Researcher: The target is a DUF1249 domain-containing protein from Zoogloea, possibly just one domain of it: MKPGEKVLSLEANQAWAKRIYKKLLVVVPDLWEISEYGKSRVEGYGDLNLGVLVVAEGYRRIALSHYWKHDSGDMIPDPDMEIGVYREWEMAEALTYQDMYQYNDVYSGPDGQADRRYYLHCNAFLEKWLEALAEQGHLLRKEK
The binder is an 87-residue minibinder, which starts as: MSEEEKEEVKEEMLEAMKKILKRNGFSEEEIEELMKELEEKIEGMSPNEAFNAILSFDARSLREKGLNMFEIPRMERALRQALARLR

A model of the two together, with the target as the first chain:
Amino acid sequence: MKPGEKVLSLEANQAWAKRIYKKLLVVVPDLWEISEYGKSRVEGYGDLNLGVLVVAEGYRRIALSHYWKHDSGDMIPDPDMEIGVYREWEMAEALTYQDMYQYNDVYSGPDGQADRRYYLHCNAFLEKWLEALAEQGHLLRKEK
Amino acid sequence: MSEEEKEEVKEEMLEAMKKILKRNGFSEEEIEELMKELEEKIEGMSPNEAFNAILSFDARSLREKGLNMFEIPRMERALRQALARLR
Repeated sequence: MKPGEKVLSLEANQAWAKRIYKKLLVVVPDLWEISEYGKSRVEGYGDLNLGVLVVAEGYRRIALSHYWKHDSGDMIPDPDMEIGVYREWEMAEALTYQDMYQYNDVYSGPDGQADRRYYLHCNAFLEKWLEALAEQGHLLRKEK
Repeated sequence: MSEEEKEEVKEEMLEAMKKILKRNGFSEEEIEELMKELEEKIEGMSPNEAFNAILSFDARSLREKGLNMFEIPRMERALRQALARLR
């Protein structure tokens, strides 16, 4: 690691990712054991969908989403977020955000680097959204 | 498609892994050893199987060195780009 080069930025991002991971586990405590899909329904709120998109040792890419049906018959994300989750680091981060109006890919910069604006906005939204989901009573567990 | 094209894609994936290791401070000796292990592990695998194996290997290797976990999405993107060439 180069001394001083974005050290504060990296440390702050890692601390943020750890907070997001903890909040994600409140909603999805069986994150590492759900094999493919999950759904949480809470009366008065939109259904929460979980998809497991990529599985690797100590890493998953998952999707959390709300969808509603447009009069055209199309299913509309509101939103659909892909999240990178890192088991041994105990971290999670937003990878993409999609709704009716936009699609943001955090790692869309040169050489796959994070776009700073997307990184900040998507992770800020994800953190607040997870807090809201937990407050609403959403819970995704592996069924047994 | 062809067996030759499949091997070329797997080789591109290995090069992406090597770049990640270099960027994260692994020595040339460490890289040679890890790449040899990885090449042996993916021998006979399809490109899709190799994708999962390389990504899992990358996450473990980076964790063992205490290096930046944000490299994992960059690796995933590079591996997906290599796979897209098999269309």
Which part of the target does it cover?

Modeller: Mostly a strand surface rich in aromatic and greasy side chains: V54, A56, Y59, Y86, W89, M91 and L95. Helix residues L10, N13 and Q14 lie at one edge. Charge surrounds this surface, with acids E57, E88, E93, D105 and D111, and a base, R61. On the binder, helix 3, helix 4 and the loop between them do most of the work. L55, M69, F70, I72 and P73 supply greasy contact, while R60, R74, E76 and R77 pair with target charges. R23 on helix 1 also reaches D111.

One caution covers everything here: structures and outcomes alike are computed, and no experiment stands behind any claim about binding.

Researcher: Round 1 is E71D, at the start of helix 4. What does E71 do beforehand?

Modeller: It has no steady contact with the target. The substitution is predicted to be harmful, so the starting design remains the running best. With D71 the modelled complex is too uncertain to read contacts from. Nothing at the interface explains the result.

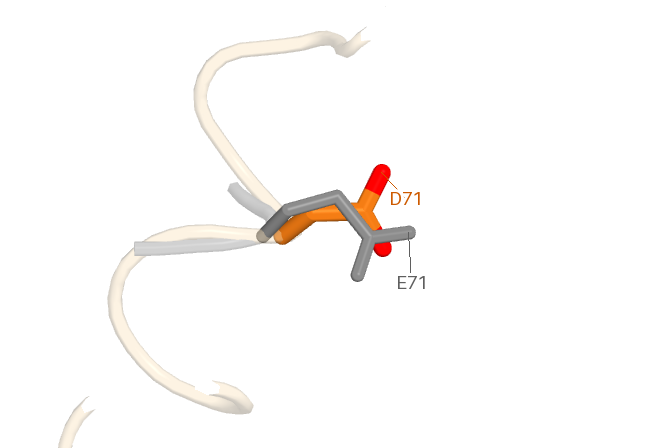
Close-up of E71D, with the old side chain in gray and the new one in orange; no target residue is close enough to be drawn. These views use one predicted model apiece and draw its polar contacts as dashes; the discussion ignores those that don't recur across predictions.

Researcher: Round 2 moves to helix 3 with R63K. What does R63 touch?

Modeller: It lies against the target's E88 and W89. Swapping it for lysine is predicted to be harmless, neither gain nor loss, and the starting design stays in place. K63 keeps both neighbours, probably because it is also long and positively charged, which suits a spot beside an acid.

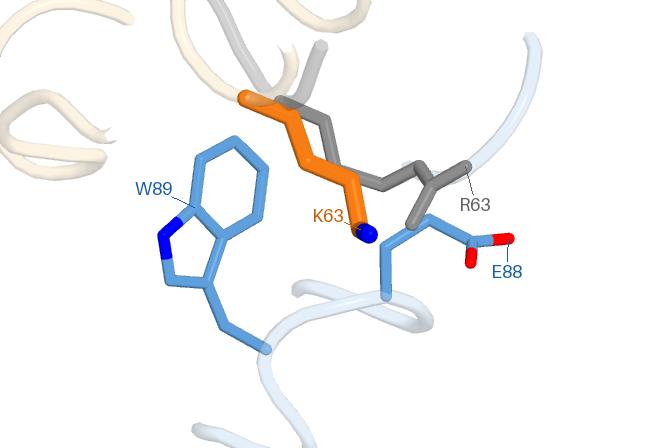
Close-up of R63K beside the target's E88 and W89.

Researcher: Round 3 is L62N, one position earlier on helix 3.

Modeller: L62 makes only light contact with the target's W89. The prediction calls this substitution harmful, and the running best doesn't change. No trustworthy placement emerges for N62. A likely reason is that a polar amide is a poor replacement for a greasy side chain next to a tryptophan.

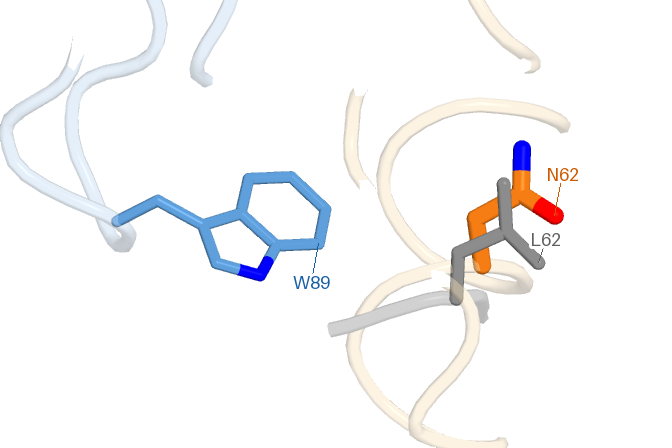
Close-up of L62N near the target's W89.

Researcher: Round 4 is A59I, also on helix 3. What is A59 doing?

Modeller: Very little: it grazes the target's E57 and W89. A59I is predicted to be helpful, and it becomes part of the running best. I59 now rests against Y59 and W89 of the target, although the binder's S56 loses its contact with A56. The larger greasy side chain probably covers more of the aromatic surface.

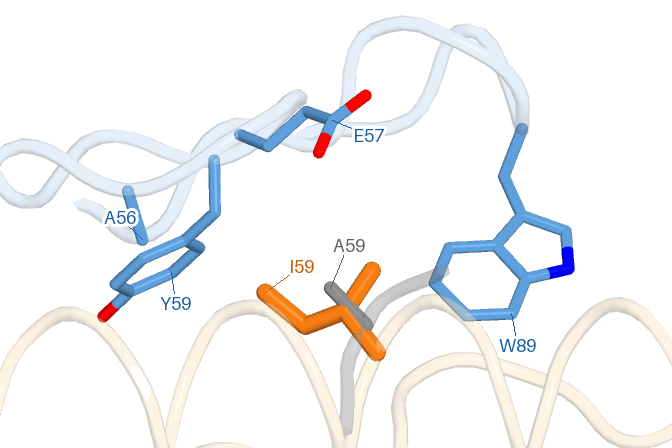
Close-up of A59I with the target's A56, E57, Y59 and W89.

Researcher: With I59 carried forward, round 5 is R74Q on helix 4.

Modeller: R74 forms a salt bridge with the target's D111, hydrogen-bonds to that residue's backbone and touches G112. Replacing it is predicted to be harmless, and the running best keeps R74. Q74 retains only the G112 contact, and R23 loses its own salt bridge with D111. Why such losses cost nothing, the contacts don't say.

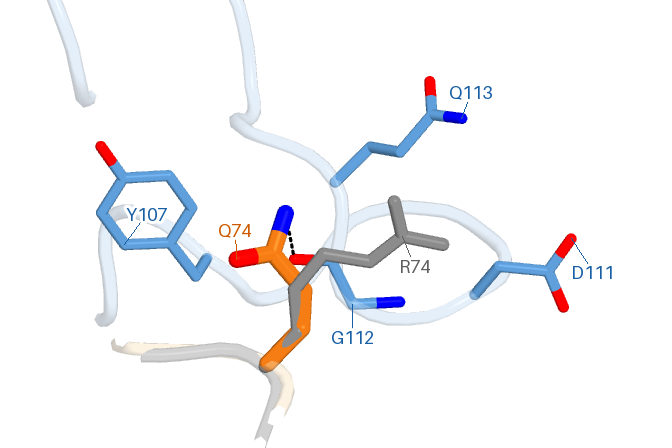
Close-up of R74Q with the target's Y107, D111, G112 and Q113.

Researcher: Round 6 is E76W, further along helix 4.

Modeller: E76 pairs with the target's R61 through a salt bridge and hydrogen-bonds to Y59. The substitution is predicted to be severely harmful and isn't kept. The model finds no reliable arrangement with W76. Tryptophan carries no negative charge to offer R61, which is the probable cause.

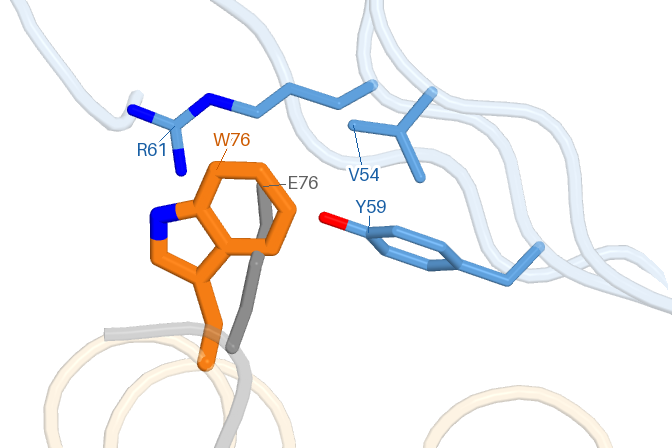
Close-up of E76W with the target's V54, Y59 and R61.

Researcher: Round 7 pairs two substitutions, I59A and F70Y. What do those residues hold?

Modeller: I59 covers the target's Y59 and W89, and F70, in the loop before helix 4, sits against L10 and N13. Together the changes are predicted to be harmful, so I59 and F70 stay. A59 is back to grazing E57 and W89. Y70 actually gains contacts with E93 and Y119, including a hydrogen bond to Y119, but R23 and R74 both lose their salt bridges with D111. The smaller residue at 59 may contribute, though the pair can't be separated.

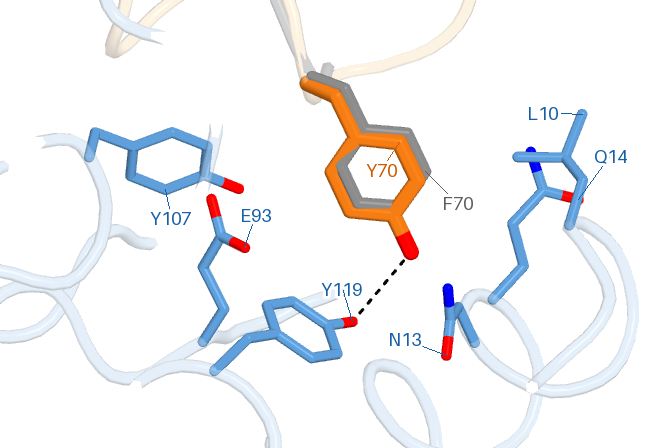
Close-up of F70Y with the target's L10, N13, Q14, E93, Y107 and Y119.

Researcher: Round 8 is L55Y on helix 3.

Modeller: L55 nestles against the target's A56 and Y59. Tyrosine here is predicted to be severely harmful, and the running best is unchanged. The complex with Y55 can't be placed with confidence. Perhaps the bulkier, more polar side chain doesn't suit a space that leucine fills.

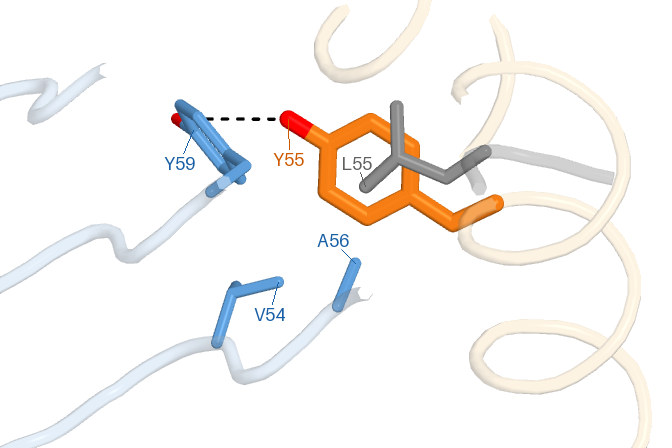
Close-up of L55Y with the target's V54, A56 and Y59.

Researcher: Round 9 is R80Y, towards the end of helix 4. What surrounds R80?

Modeller: The target's R61 is close by, so two positive charges face each other. R80Y is predicted to be helpful and joins I59 in the running best. Y80 makes only slight contact with V54, so the gain more plausibly comes from removing the like charge than from new packing.

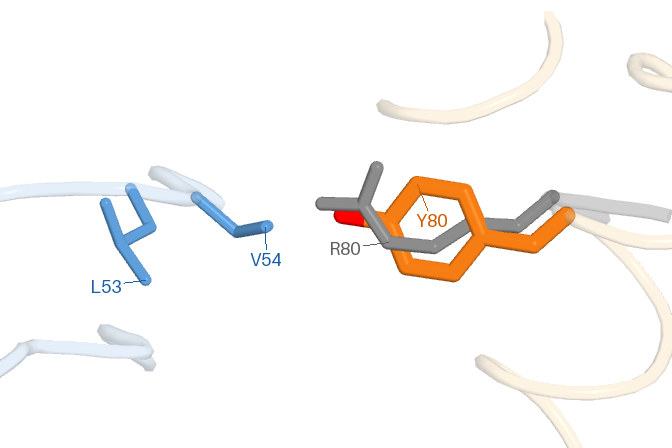
Close-up of R80Y with the target's L53 and V54.

Researcher: Round 10 combines F51M and R63Y, both on helix 3.

Modeller: F51 brushes the target's V54, and R63 lies against E88 and W89. The combination is predicted to be severely harmful and is dropped. Neither new residue has a dependable position in the model, so no contacts explain the failure, and this round can't say which change is responsible.

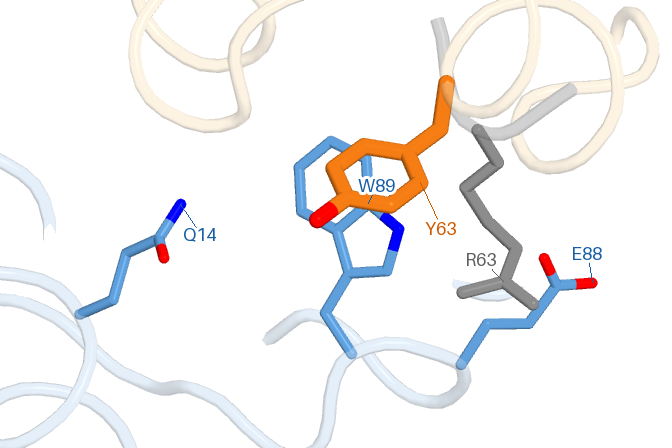
Close-up of R63Y with the target's Q14, E88 and W89.

Researcher: Round 11 returns to E71D, now with I59 and Y80 present.

Modeller: E71 still has no steady target contact. This time the substitution is predicted to be severely harmful, and E71 stays. D71 touches nothing on the target either. Elsewhere, F70 loses Q14 and R74 loses its salt bridge with D111. Any effect must be indirect, and the contacts don't reveal its route.

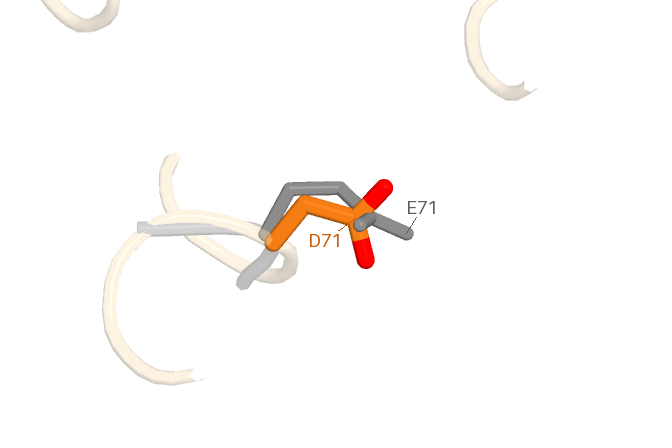
Close-up of E71D made on the design carrying I59 and Y80; no target residue is close enough to be drawn.

Researcher: Round 12 is E76K.

Modeller: E76 holds the target's R61 by a salt bridge, and it both touches and hydrogen-bonds to Y59. Lysine is predicted to be severely harmful, so E76 remains. The model offers no dependable pose. Charge is the natural suspect, since K76 would set a positive group near R61's own.

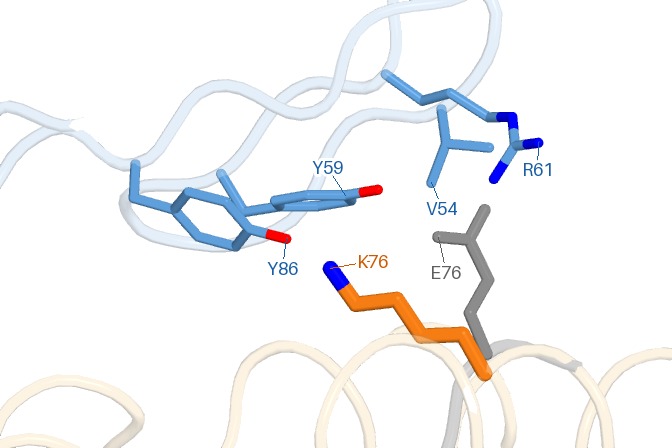
Close-up of E76K, with the variant laid onto the earlier design's pose, and the target's V54, Y59, R61 and Y86.

Researcher: Round 13 keeps to that position with E76L, so the same contacts are at stake.

Modeller: Yes, the salt bridge with the target's R61 and the contacts with Y59. Leucine, too, is predicted to be severely harmful, and the running best stands. Again the placement is unreliable. Leucine has no charge or polar group to replace what glutamate offers, which probably matters here.

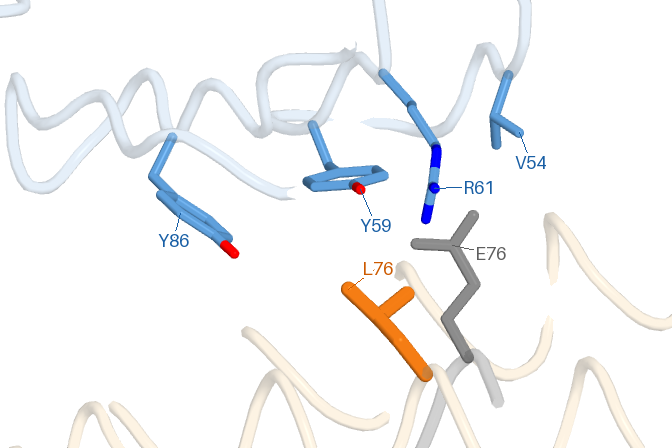
Close-up of E76L with the target's V54, Y59, R61 and Y86.

Researcher: Round 14 is R74H.

Modeller: R74 bonds to the target's D111 by a salt bridge and a hydrogen bond to its backbone, and touches G112 and Q113. Histidine is predicted to be severely harmful and is not adopted. H74 bonds to the backbone of G112 instead, while F70 loses Y119 and P73 loses L95. Losing the salt bridge isn't a sufficient explanation, because R74Q lost it harmlessly in an earlier background. The cause stays open.

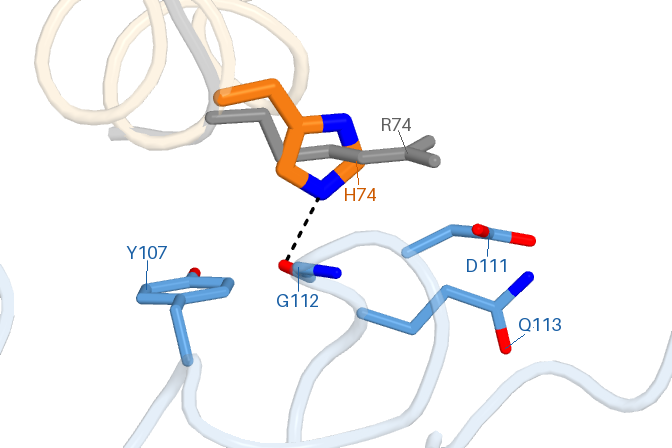
Close-up of R74H with the target's Y107, D111, G112 and Q113.

Researcher: Round 15 joins D58S to R63Y on helix 3.

Modeller: D58 has no steady target contact, and R63 lies against E88 and W89. The pair is predicted to be helpful, and both changes enter the running best. Y63 keeps E88 and W89, S58 touches nothing, and F70 loses Q14. An aromatic ring beside W89 is a plausible benefit, but D58S may share the credit. Round 10 used the same background, so R63Y isn't ruinous in every combination, and F51M draws more suspicion there without being isolated.

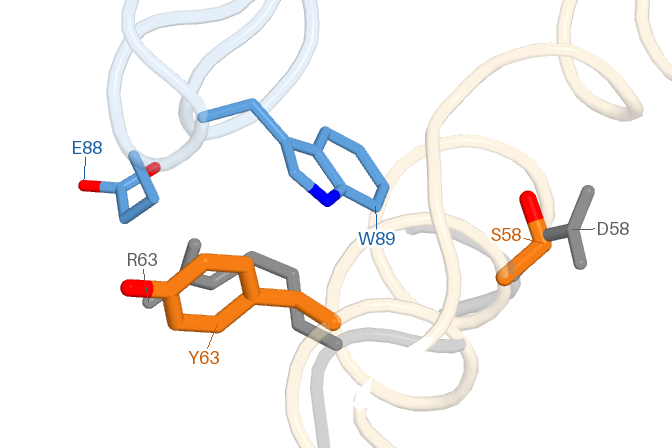
Close-up of R63Y and D58S with the target's E88 and W89.

Researcher: So I59, Y80, S58 and Y63 are now in place. Round 16 is F70D with R74L.

Modeller: F70 contacts the target's L10, N13 and Y119. R74 hydrogen-bonds to the backbone of D111 and touches G112 and Q113. The two changes together are predicted to be severely harmful, and neither is kept. D70 sits near E93, acid against acid, and L74 keeps only G112. E76 and Y80 each gain V54. Repulsion at E93 may be part of the trouble, but the pair isn't resolved.

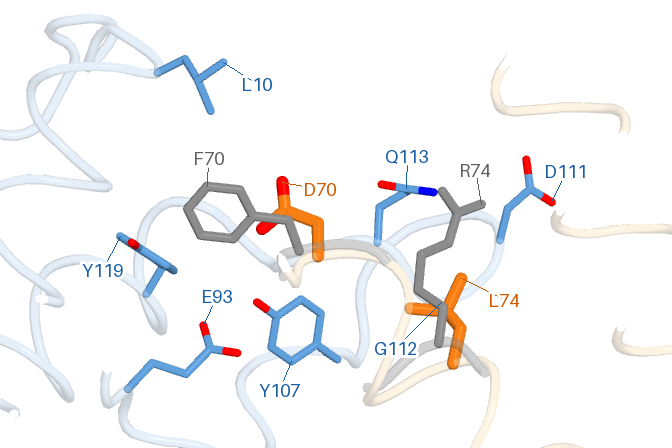
Close-up of R74L and F70D with the target's L10, E93, Y107, D111, G112, Q113 and Y119.

Researcher: Round 17 is E76D, which keeps the charge.

Modeller: E76 has its salt bridge with the target's R61 and its contacts with Y59. The substitution is predicted to be harmful, and glutamate stays. D76 preserves the salt bridge and the hydrogen bond to Y59, and even adds contact with R61, while R74 loses Q113. Aspartate's shorter side chain may fit less well, but the contacts hardly account for the loss.

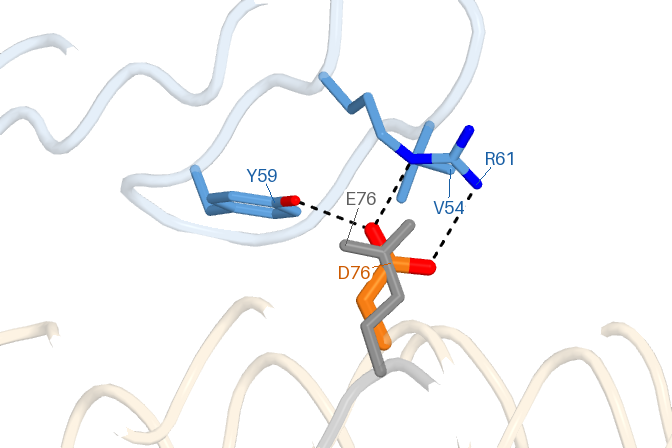
Close-up of E76D with the target's V54, Y59 and R61.

Researcher: Round 18 is E71D once more, now with S58 and Y63 in the background.

Modeller: As before, E71 has no steady contact with the target. Here the substitution is predicted to be helpful, and D71 enters the running best. D71 itself still touches nothing, but F70 gains Q14 and E93. The verdict evidently depends on the rest of the binder, though the contacts don't show how.

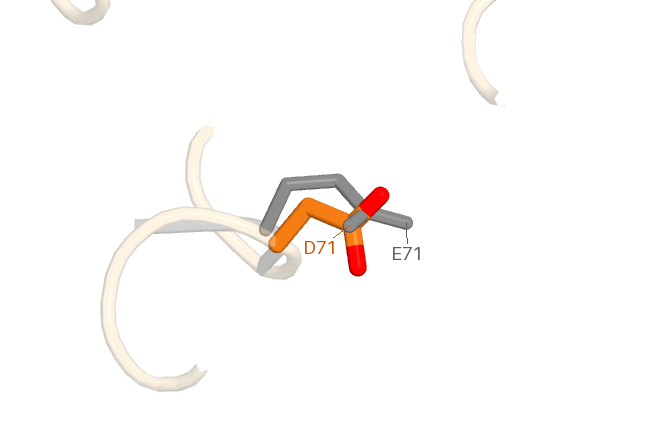
Close-up of E71D made on the design carrying S58 and Y63; no target residue is close enough to be drawn.

Researcher: Round 19 pairs I59Q with M69F.

Modeller: I59 covers the target's Y59 and W89, and M69, in the loop, touches Y86, W89, M91 and E93. Together the substitutions are predicted to be severely harmful, and both are rejected. Q59 trades Y59 for G58. F69 keeps its neighbours and adds A17, but F70 loses L10, Q14 and E93. The bulkier F69 may disturb F70, though the polar Q59 could be equally to blame.

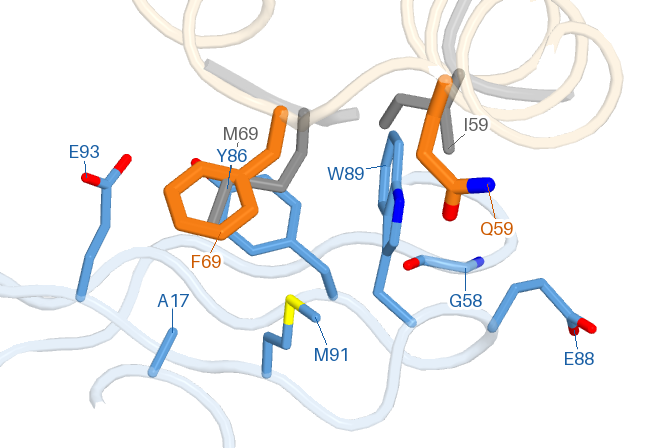
Close-up of M69F and I59Q with the target's A17, G58, Y86, E88, W89, M91 and E93.

Researcher: Which design stands at the end, and how does it compare with the start?

Modeller: The design from round 18, carrying D58S, A59I, R63Y, E71D and R80Y. Taken together, these are predicted to be a large help relative to the start, with a confidently modelled interface. Its sequence is: MSEEEKEEVKEEMLEAMKKILKRNGFSEEEIEELMKELEEKIEGMSPNEAFNAILSFSIRSLYEKGLNMFDIPRMERALYQALARLR

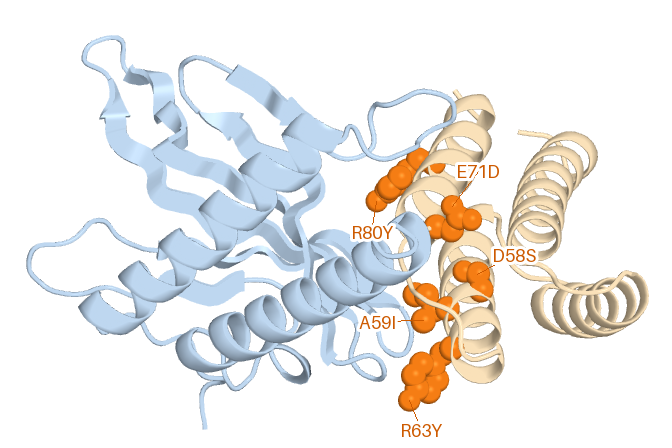
The whole final complex, with the target in pale blue, the binder in pale orange and the side chains that differ from the start as orange spheres.

Researcher: What does this target want from a binder, then?

Modeller: Across Y59 and W89, the predictions favor greasy side chains on helix 3. Leucine suits 55 and 62, where the polar or bulkier replacements tried are harmful, and isoleucine at 59 improves on alanine. Position 63 accepts arginine or lysine, and tyrosine does well there alongside D58S.

In the loop, M69 covers Y86, W89 and M91, while F70 reaches towards L10 and N13. Their replacements fail only in company with other changes, so keeping both is the cautious choice. An acid at 70 looks especially doubtful so near E93.

On helix 4, position 76 gives the firmest lesson: keep glutamate, facing R61 and Y59. Tryptophan, lysine, leucine and even aspartate are all predicted to be harmful. At 80, avoid a positive charge near R61; tyrosine is favored over arginine. R77 pairs with D105 and P73 rests on L95 and Y107, but neither is tested by substitution.

Position 74 is less clear. Arginine suits the acid D111, glutamine is harmless in one background, and histidine is severely harmful in another. And E71D, harmful twice and then helpful, warns that a residue without target contacts can still matter, and that a verdict may hold only for the background in which it is tried.